Researcher: The target is ribosomal protein uL6 from Desulfovibrio desulfuricans: MSRIGKLPIPVPNGVEVKIGTDVVEVKGPKGSLSTPVCSLLQYEQADGHVVLTRIEDDRVTRAQHGLRRSLLSNCIDGVTKGFSKALEVIGVGYRVAVKGNIIELQVGYSHPVLVELPEGLKATVEGQVLTISGIDKELVGEMAARIRRIRKPEPYKGKGIKYATETIRRKVGKSGGKK

The starting binder is a nanobody, numbered sequentially rather than by an antibody scheme: EVKLVESGGGLVQPGGSLRLSCAASGFSSIPYFMGWYRQTPGKQRDLVADIASVGFKIYGDSVKGRFTISRDNTKNTVYLQMNSLKPEDTAVYYCAAHPDPDDDDDYWGQGTQVTVSS

Folding the sequences together gives this model.
Amino acid sequence: MSRIGKLPIPVPNGVEVKIGTDVVEVKGPKGSLSTPVCSLLQYEQADGHVVLTRIEDDRVTRAQHGLRRSLLSNCIDGVTKGFSKALEVIGVGYRVAVKGNIIELQVGYSHPVLVELPEGLKATVEGQVLTISGIDKELVGEMAARIRRIRKPEPYKGKGIKYATETIRRKVGKSGGKK
Amino acid sequence: EVKLVESGGGLVQPGGSLRLSCAASGFSSIPYFMGWYRQTPGKQRDLVADIASVGFKIYGDSVKGRFTISRDNTKNTVYLQMNSLKPEDTAVYYCAAHPDPDDDDDYWGQGTQVTVSS
């Protein structure tokens, strides 16, 4: 019986994790998420933790172990804390507004660009800062990336839509490392 | 080698329809975003529509309700169905792909002319 690196995932109070045959369901104060079960892993829940154990110690199984641990952790964080991503709309004459589930961007095209938020996302605006939030980390990140692409920052004045955390001289293409 | 090939442009009367296609090749995986932009002489390219690999769609306000973007990930192809065409829709239409959301590089096709005229 080999123990190949166990990294317990804490399950906070108020979060319910149900390990099913096809999906792991995660329910918390902000809602419910699920992530598919990986057949290369064994899922166990005990003492306020979830442990994912590799059935075999090969490269594919190690990659799936890390991925599935991260996806489950993101579900837990999502249903407790939630996720958000902030974008800055920079430039004279550039404007951003939110009405219900529609984001309206006036960013130099001949007409405004209308972005309809999918279910599970919300947007708020304070000044020229647009914040996308929701419980699904991937969905929040994908929507923020999609909005930024509408008018990427230009290199001189930074006019456009940028992530609040990015800097023009240091960004080689995203948040986190990029070569 | 990355390549985007547009087709389906042409001359059409007001109120008519066209369907643009853009076949993408040379990418190591399906591009994260694919879209259509249009340009008239003397103006910058204008966003028409964009679609993510997971199906989210964006439209410019002037085409919403008349144009539909879709993609076939198995053929690595993006489509633009253009209905109720107006003379204002006359432009060169460019296909664009953004394969990596963390990368600022876009890839562009050569463009296809759409002319809406009586």

Where does it sit?

Modeller: Its CDR loops cover a target helix bearing E142, R146, R149 and I150, with K152 just beyond. Its framework and CDR2 follow the target's loop and strand from Y109 to V115. All structures and binding effects here come from computation, not experiment.

Researcher: Binder F56, in CDR2, touches target L139, E142 and R146; D102, in CDR3, has no stable partner. If I introduce F56Y and D102E, does binding go down?

Modeller: Yes, predicted binding drops. No reliable pose emerges to show which change is responsible.

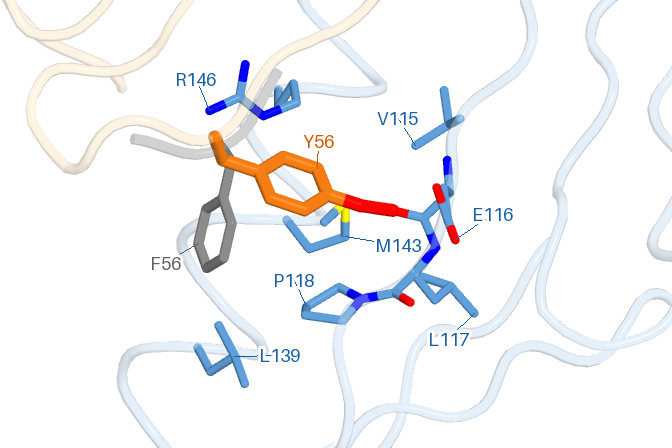
F56Y near target L139, M143 and R146, with the old side chain gray, the new orange and the target blue. Throughout, dashed lines are the polar contacts of just the one model drawn; a bond that most other predictions lack is treated as absent in the text.

Researcher: Binder F33, in CDR1, lies against target A145, R146 and R149, and CDR2's I58 against V115, R146 and I150. Do F33Y, I58V and D102Y strengthen or weaken the complex?

Modeller: They are predicted to weaken it. The binder's placement is uncertain, leaving the cause open.

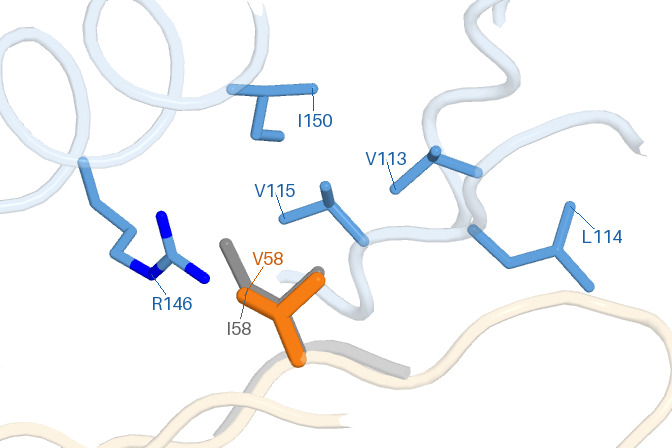
I58V near target V115, R146 and I150.

Researcher: Both those phenylalanines touch target R146. What is the expected effect of F33Q with F56M?

Modeller: Essentially none is expected. Binder Q33 hydrogen-bonds to target R146, while M56 rests against M143 and R146. The polar contact may offset lost aromatic packing.

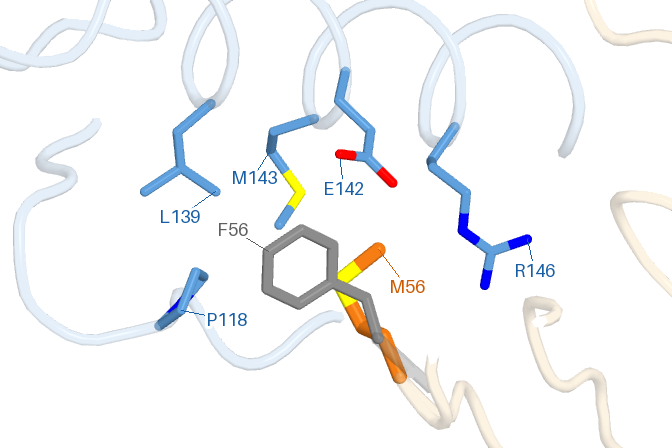
F56M near target M143 and R146.

Researcher: Binder D106, in CDR3, forms salt bridges with target R149 and K152. Is the F33M, D106M design worse than the baseline?

Modeller: Yes, it is predicted to be worse, with no dependable pose. Methionine cannot form those bridges, though neither change is isolated.

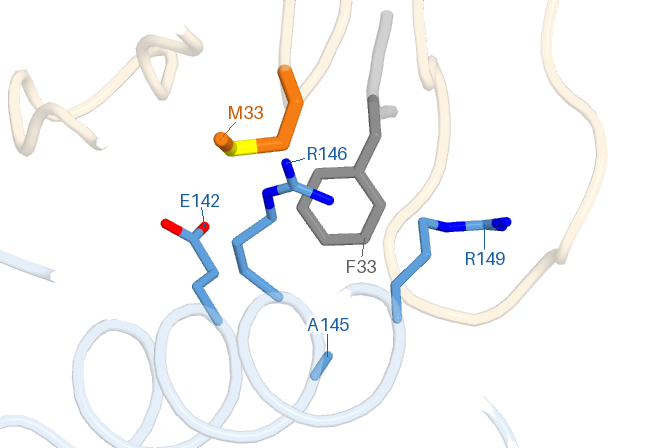
F33M near target A145, R146 and R149.

Researcher: Binder D100, in CDR3, has no lasting contact. Is a design with D100S and F33E, replacing the ring beside the target's arginines, a poorer binder?

Modeller: No, it is predicted to be far better, and becomes the baseline. Binder E33 lies against target R146 and forms a salt bridge with R149. An acid plausibly suits this positive patch, although D100S may contribute.

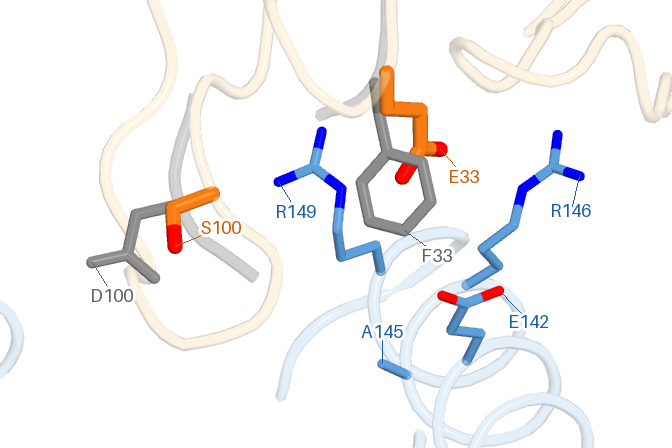
F33E and D100S, with target R146 and R149.

Researcher: Binder I58 still touches target V115, R146 and I150; CDR3's D103 and D105 lack steady partners. With I58V, D103T and D105E, does binding go down?

Modeller: Yes, predicted binding drops sharply. Binder V58 no longer reaches target I150, and the other two remain unengaged. Reduced hydrophobic packing may be part of the reason.

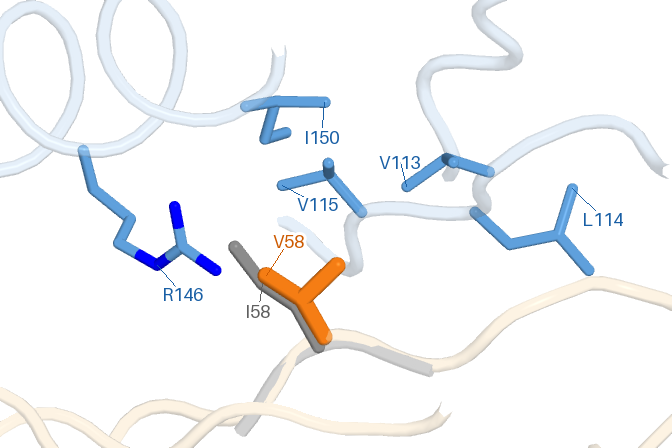
I58V beside target V115 and I150.

Researcher: Binder H98, in CDR3, leans on target R149 and hydrogen-bonds to it. Does H98D, with I58Q at that hydrophobic position, strengthen or weaken the complex?

Modeller: It greatly weakens the modelled complex, leaving no trustworthy pose. Polar glutamine may suit target V115 and I150 poorly, but either change could be responsible.

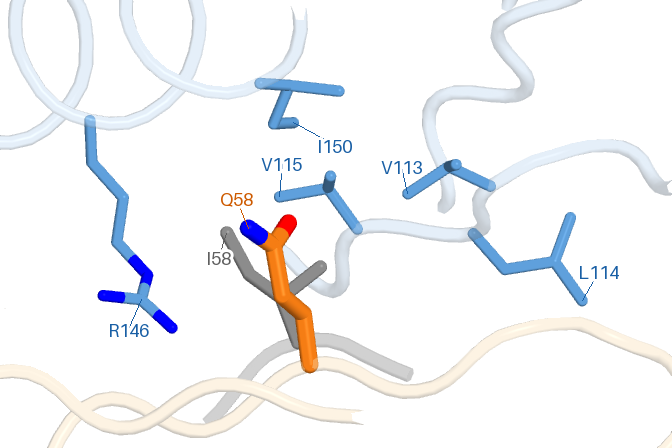
I58Q near target V115, R146 and I150.

Researcher: What is the expected effect of H98V, replacing that same partner of target R149, together with D105E?

Modeller: Binding is expected to stay about level. Binder V98 only grazes R149, and the salt bridges from binder E33 and D104 to target R149 and R148 disappear. The contacts don't explain this tolerance.

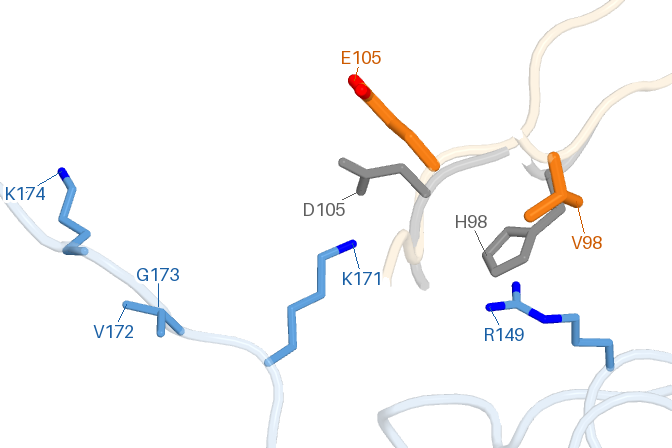
H98V and D105E, with target R149 and K171 through K174.

Researcher: Binder E33 pairs with target R149, and binder D106 with K152. Is the E33Y, D106L design worse than the baseline?

Modeller: Yes, far worse by prediction. No pose is convincing, but removing two acids facing positive residues is a likely cause.

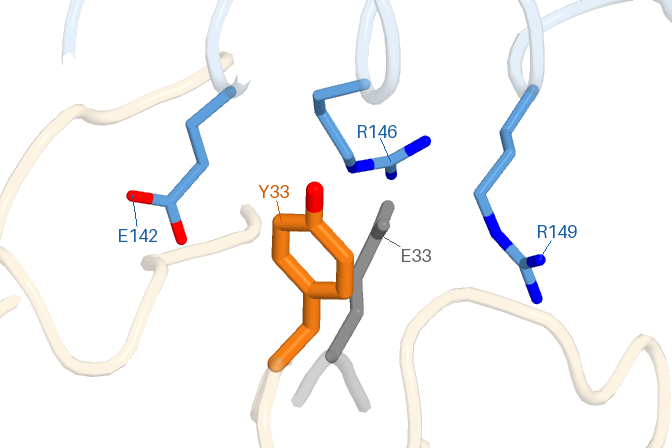
E33Y near target R146 and R149.

Researcher: Binder Y32, in CDR1, touches target E142 and R146. Is a design combining Y32W, H98V and D103T a poorer binder?

Modeller: No, it is predicted to be equivalent. Binder W32 spreads across target E142, A145, R146 and R149, while V98 and T103 contact R149. Lost framework contacts with target Y109 and H111 may cancel those gains.

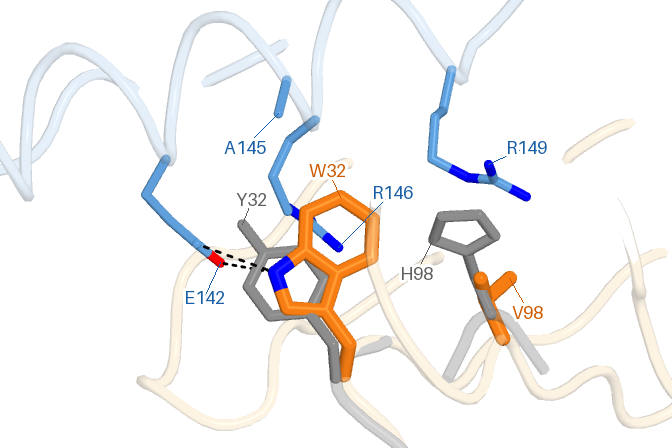
Y32W and H98V near target E142, A145, R146 and R149.

Researcher: Binder K57, in CDR2, grazes target R146, while CDR3's Y107 has no stable contact. If I introduce K57D and Y107W, does binding go down?

Modeller: No, predicted binding goes up, making this the baseline. Neither new residue gains contacts, but binder D50 and V54 gain backbone hydrogen bonds with R146. Reversing a positive charge near that arginine probably helps. Binder I58 loses target I150, so that contact appears dispensable.

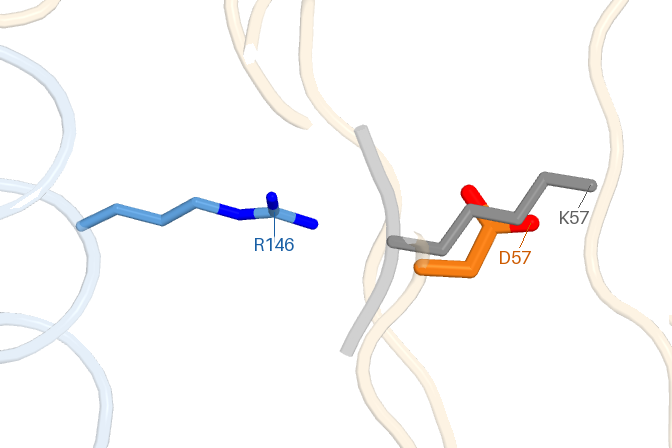
K57D near target R146.

Researcher: In the binder's CDR2, V54 contacts target L139, E142, M143 and R146, G55 skims P118, M143 and R146, and Y59 pairs backbones with L114. Do V54F, G55Q and Y59I strengthen or weaken the complex?

Modeller: Neither, by prediction. Binder F54 disengages, while Q55 meets target P118, perhaps compensating. Binder I59 keeps the bond to L114, presumably because it needs only backbone atoms.

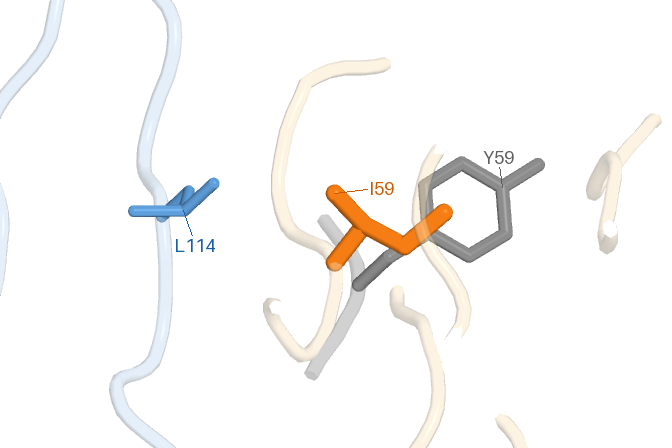
Y59I beside target L114.

Researcher: Binder H98 still rests on target R149; W107 and CDR1's S29 touch nothing consistently. What is the expected effect of S29F, H98V and W107Y?

Modeller: They are expected to enhance binding slightly, and all carry forward. Binder V98 stays against R149, F29 and Y107 remain unengaged, and framework K64 reaches target L114. No single change clearly explains the gain.

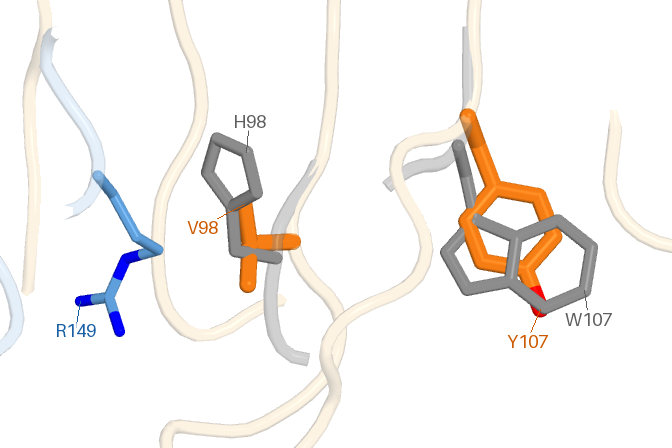
H98V and W107Y, with target R149.

Researcher: Binder Y32 now only brushes target E142 and R149, D106 bridges to target K152, and CDR1's S28 lacks a partner. Is the S28T, Y32W, D106L design worse than the baseline?

Modeller: No, their predicted binding is comparable. Binder L106 loses the bridge and T28 stays free, but W32 settles against target E142 and R146, possibly balancing the loss.

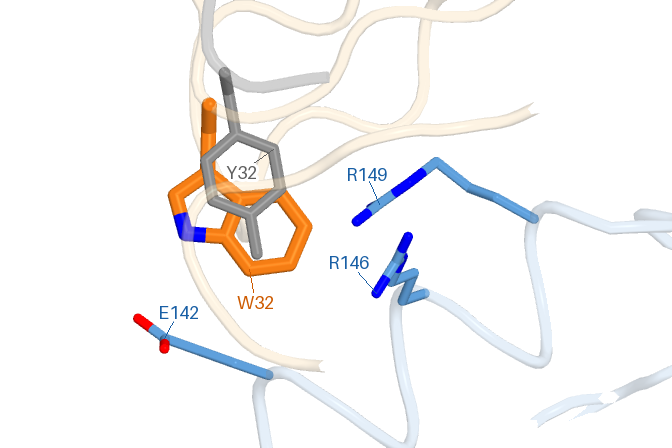
Y32W near target E142, R146 and R149.

Researcher: Binder A52, in CDR2, sits against target R146, which G55 also skims. Is the A52Q, G55I design a poorer binder?

Modeller: Yes, much poorer in the prediction, with no settled pose. Larger side chains may crowd the arginine, although position 55 accepts glutamine in another design.

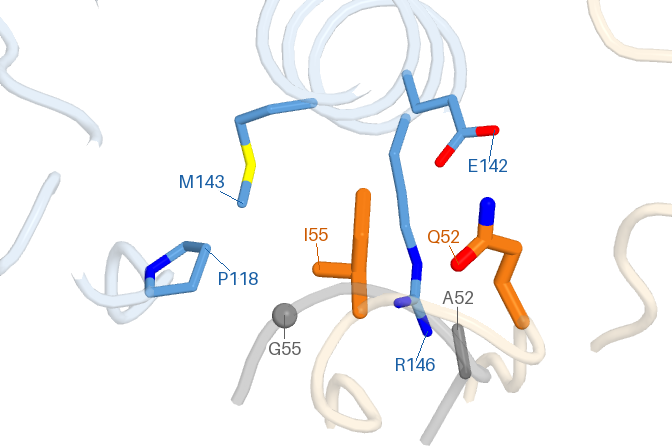
G55I and A52Q near target P118, M143 and R146.

Researcher: Binder E33 bridges to target R149; CDR2's S53 and CDR3's P99 have no regular contacts. With E33Y, S53A and P99A, does binding go down?

Modeller: Yes, predicted binding falls steeply, and the placement is unreliable. Losing the bridge is a plausible reason, though the alanines could also alter loop shape.

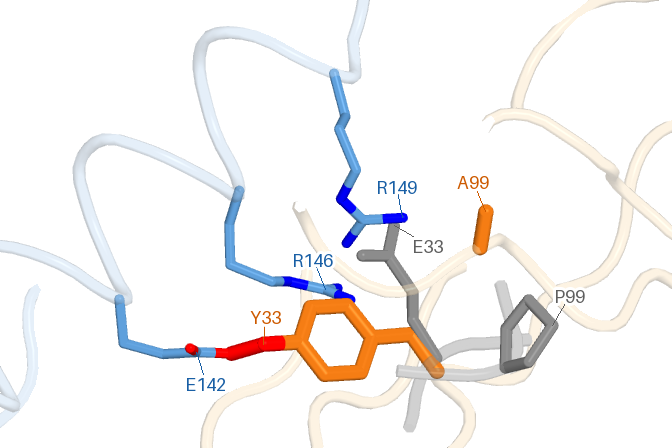
E33Y and P99A, with target E142, R146 and R149.

Researcher: Binder Y32 lightly touches target E142 and R149, as binder D57 does R146. Do Y32W and D57K strengthen or weaken the complex?

Modeller: They greatly weaken the modelled complex. Binder W32 finds no steady partner, K57 brushes target L114 through E116, and binder D50 and V54 lose their backbone hydrogen bonds with R146. Since Y32W appears in two neutral designs, the restored positive charge is the likelier cause.

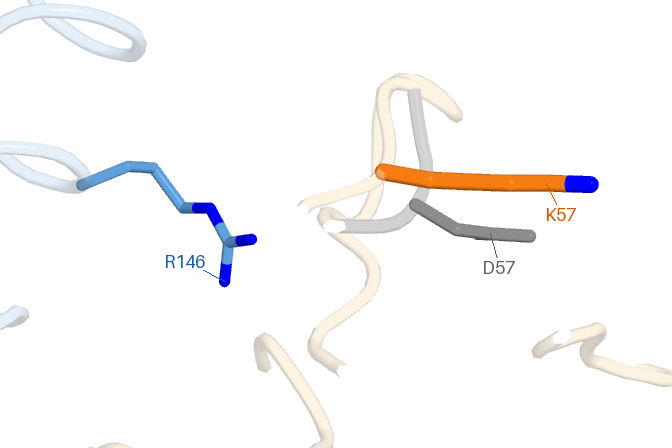
D57K near target R146.

Researcher: Which design is best overall?

Modeller: The one carrying S29F, F33E, K57D, H98V and D100S. It has a confidently modelled interface and is predicted to bind far better than the start: EVKLVESGGGLVQPGGSLRLSCAASGFSFIPYEMGWYRQTPGKQRDLVADIASVGFDIYGDSVKGRFTISRDNTKNTVYLQMNSLKPEDTAVYYCAAVPSPDDDDDYWGQGTQVTVSS

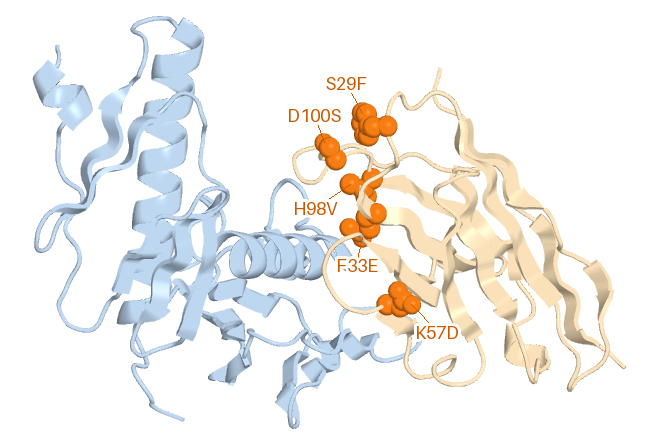
The final complex, with the target pale blue, the binder pale orange and side chains that differ from the start as orange spheres.

Researcher: What does this target want from a binder?

Modeller: The predictions favor acids around its positive patch: binder E33 for target R149, binder D50 paired with R146, and D57 nearby. Binder D106 pairs with target K152, though that bridge seems replaceable. They also favor compact hydrophobic side chains against the helix, at binder A52, V54, I58 and V98, with F56 covering target E116 through P118.

Along the target's loop and strand, binder D46 and S62 supply hydrogen bonds, L47 supplies hydrophobic packing, and Y59 and D61 pair through their backbones.

The predictions disfavor tyrosine at binder position 33, lysine at 57, a shorter or polar residue at 58, and added bulk at 52 and 55 together. Every design combines changes, so these individual preferences remain inferences.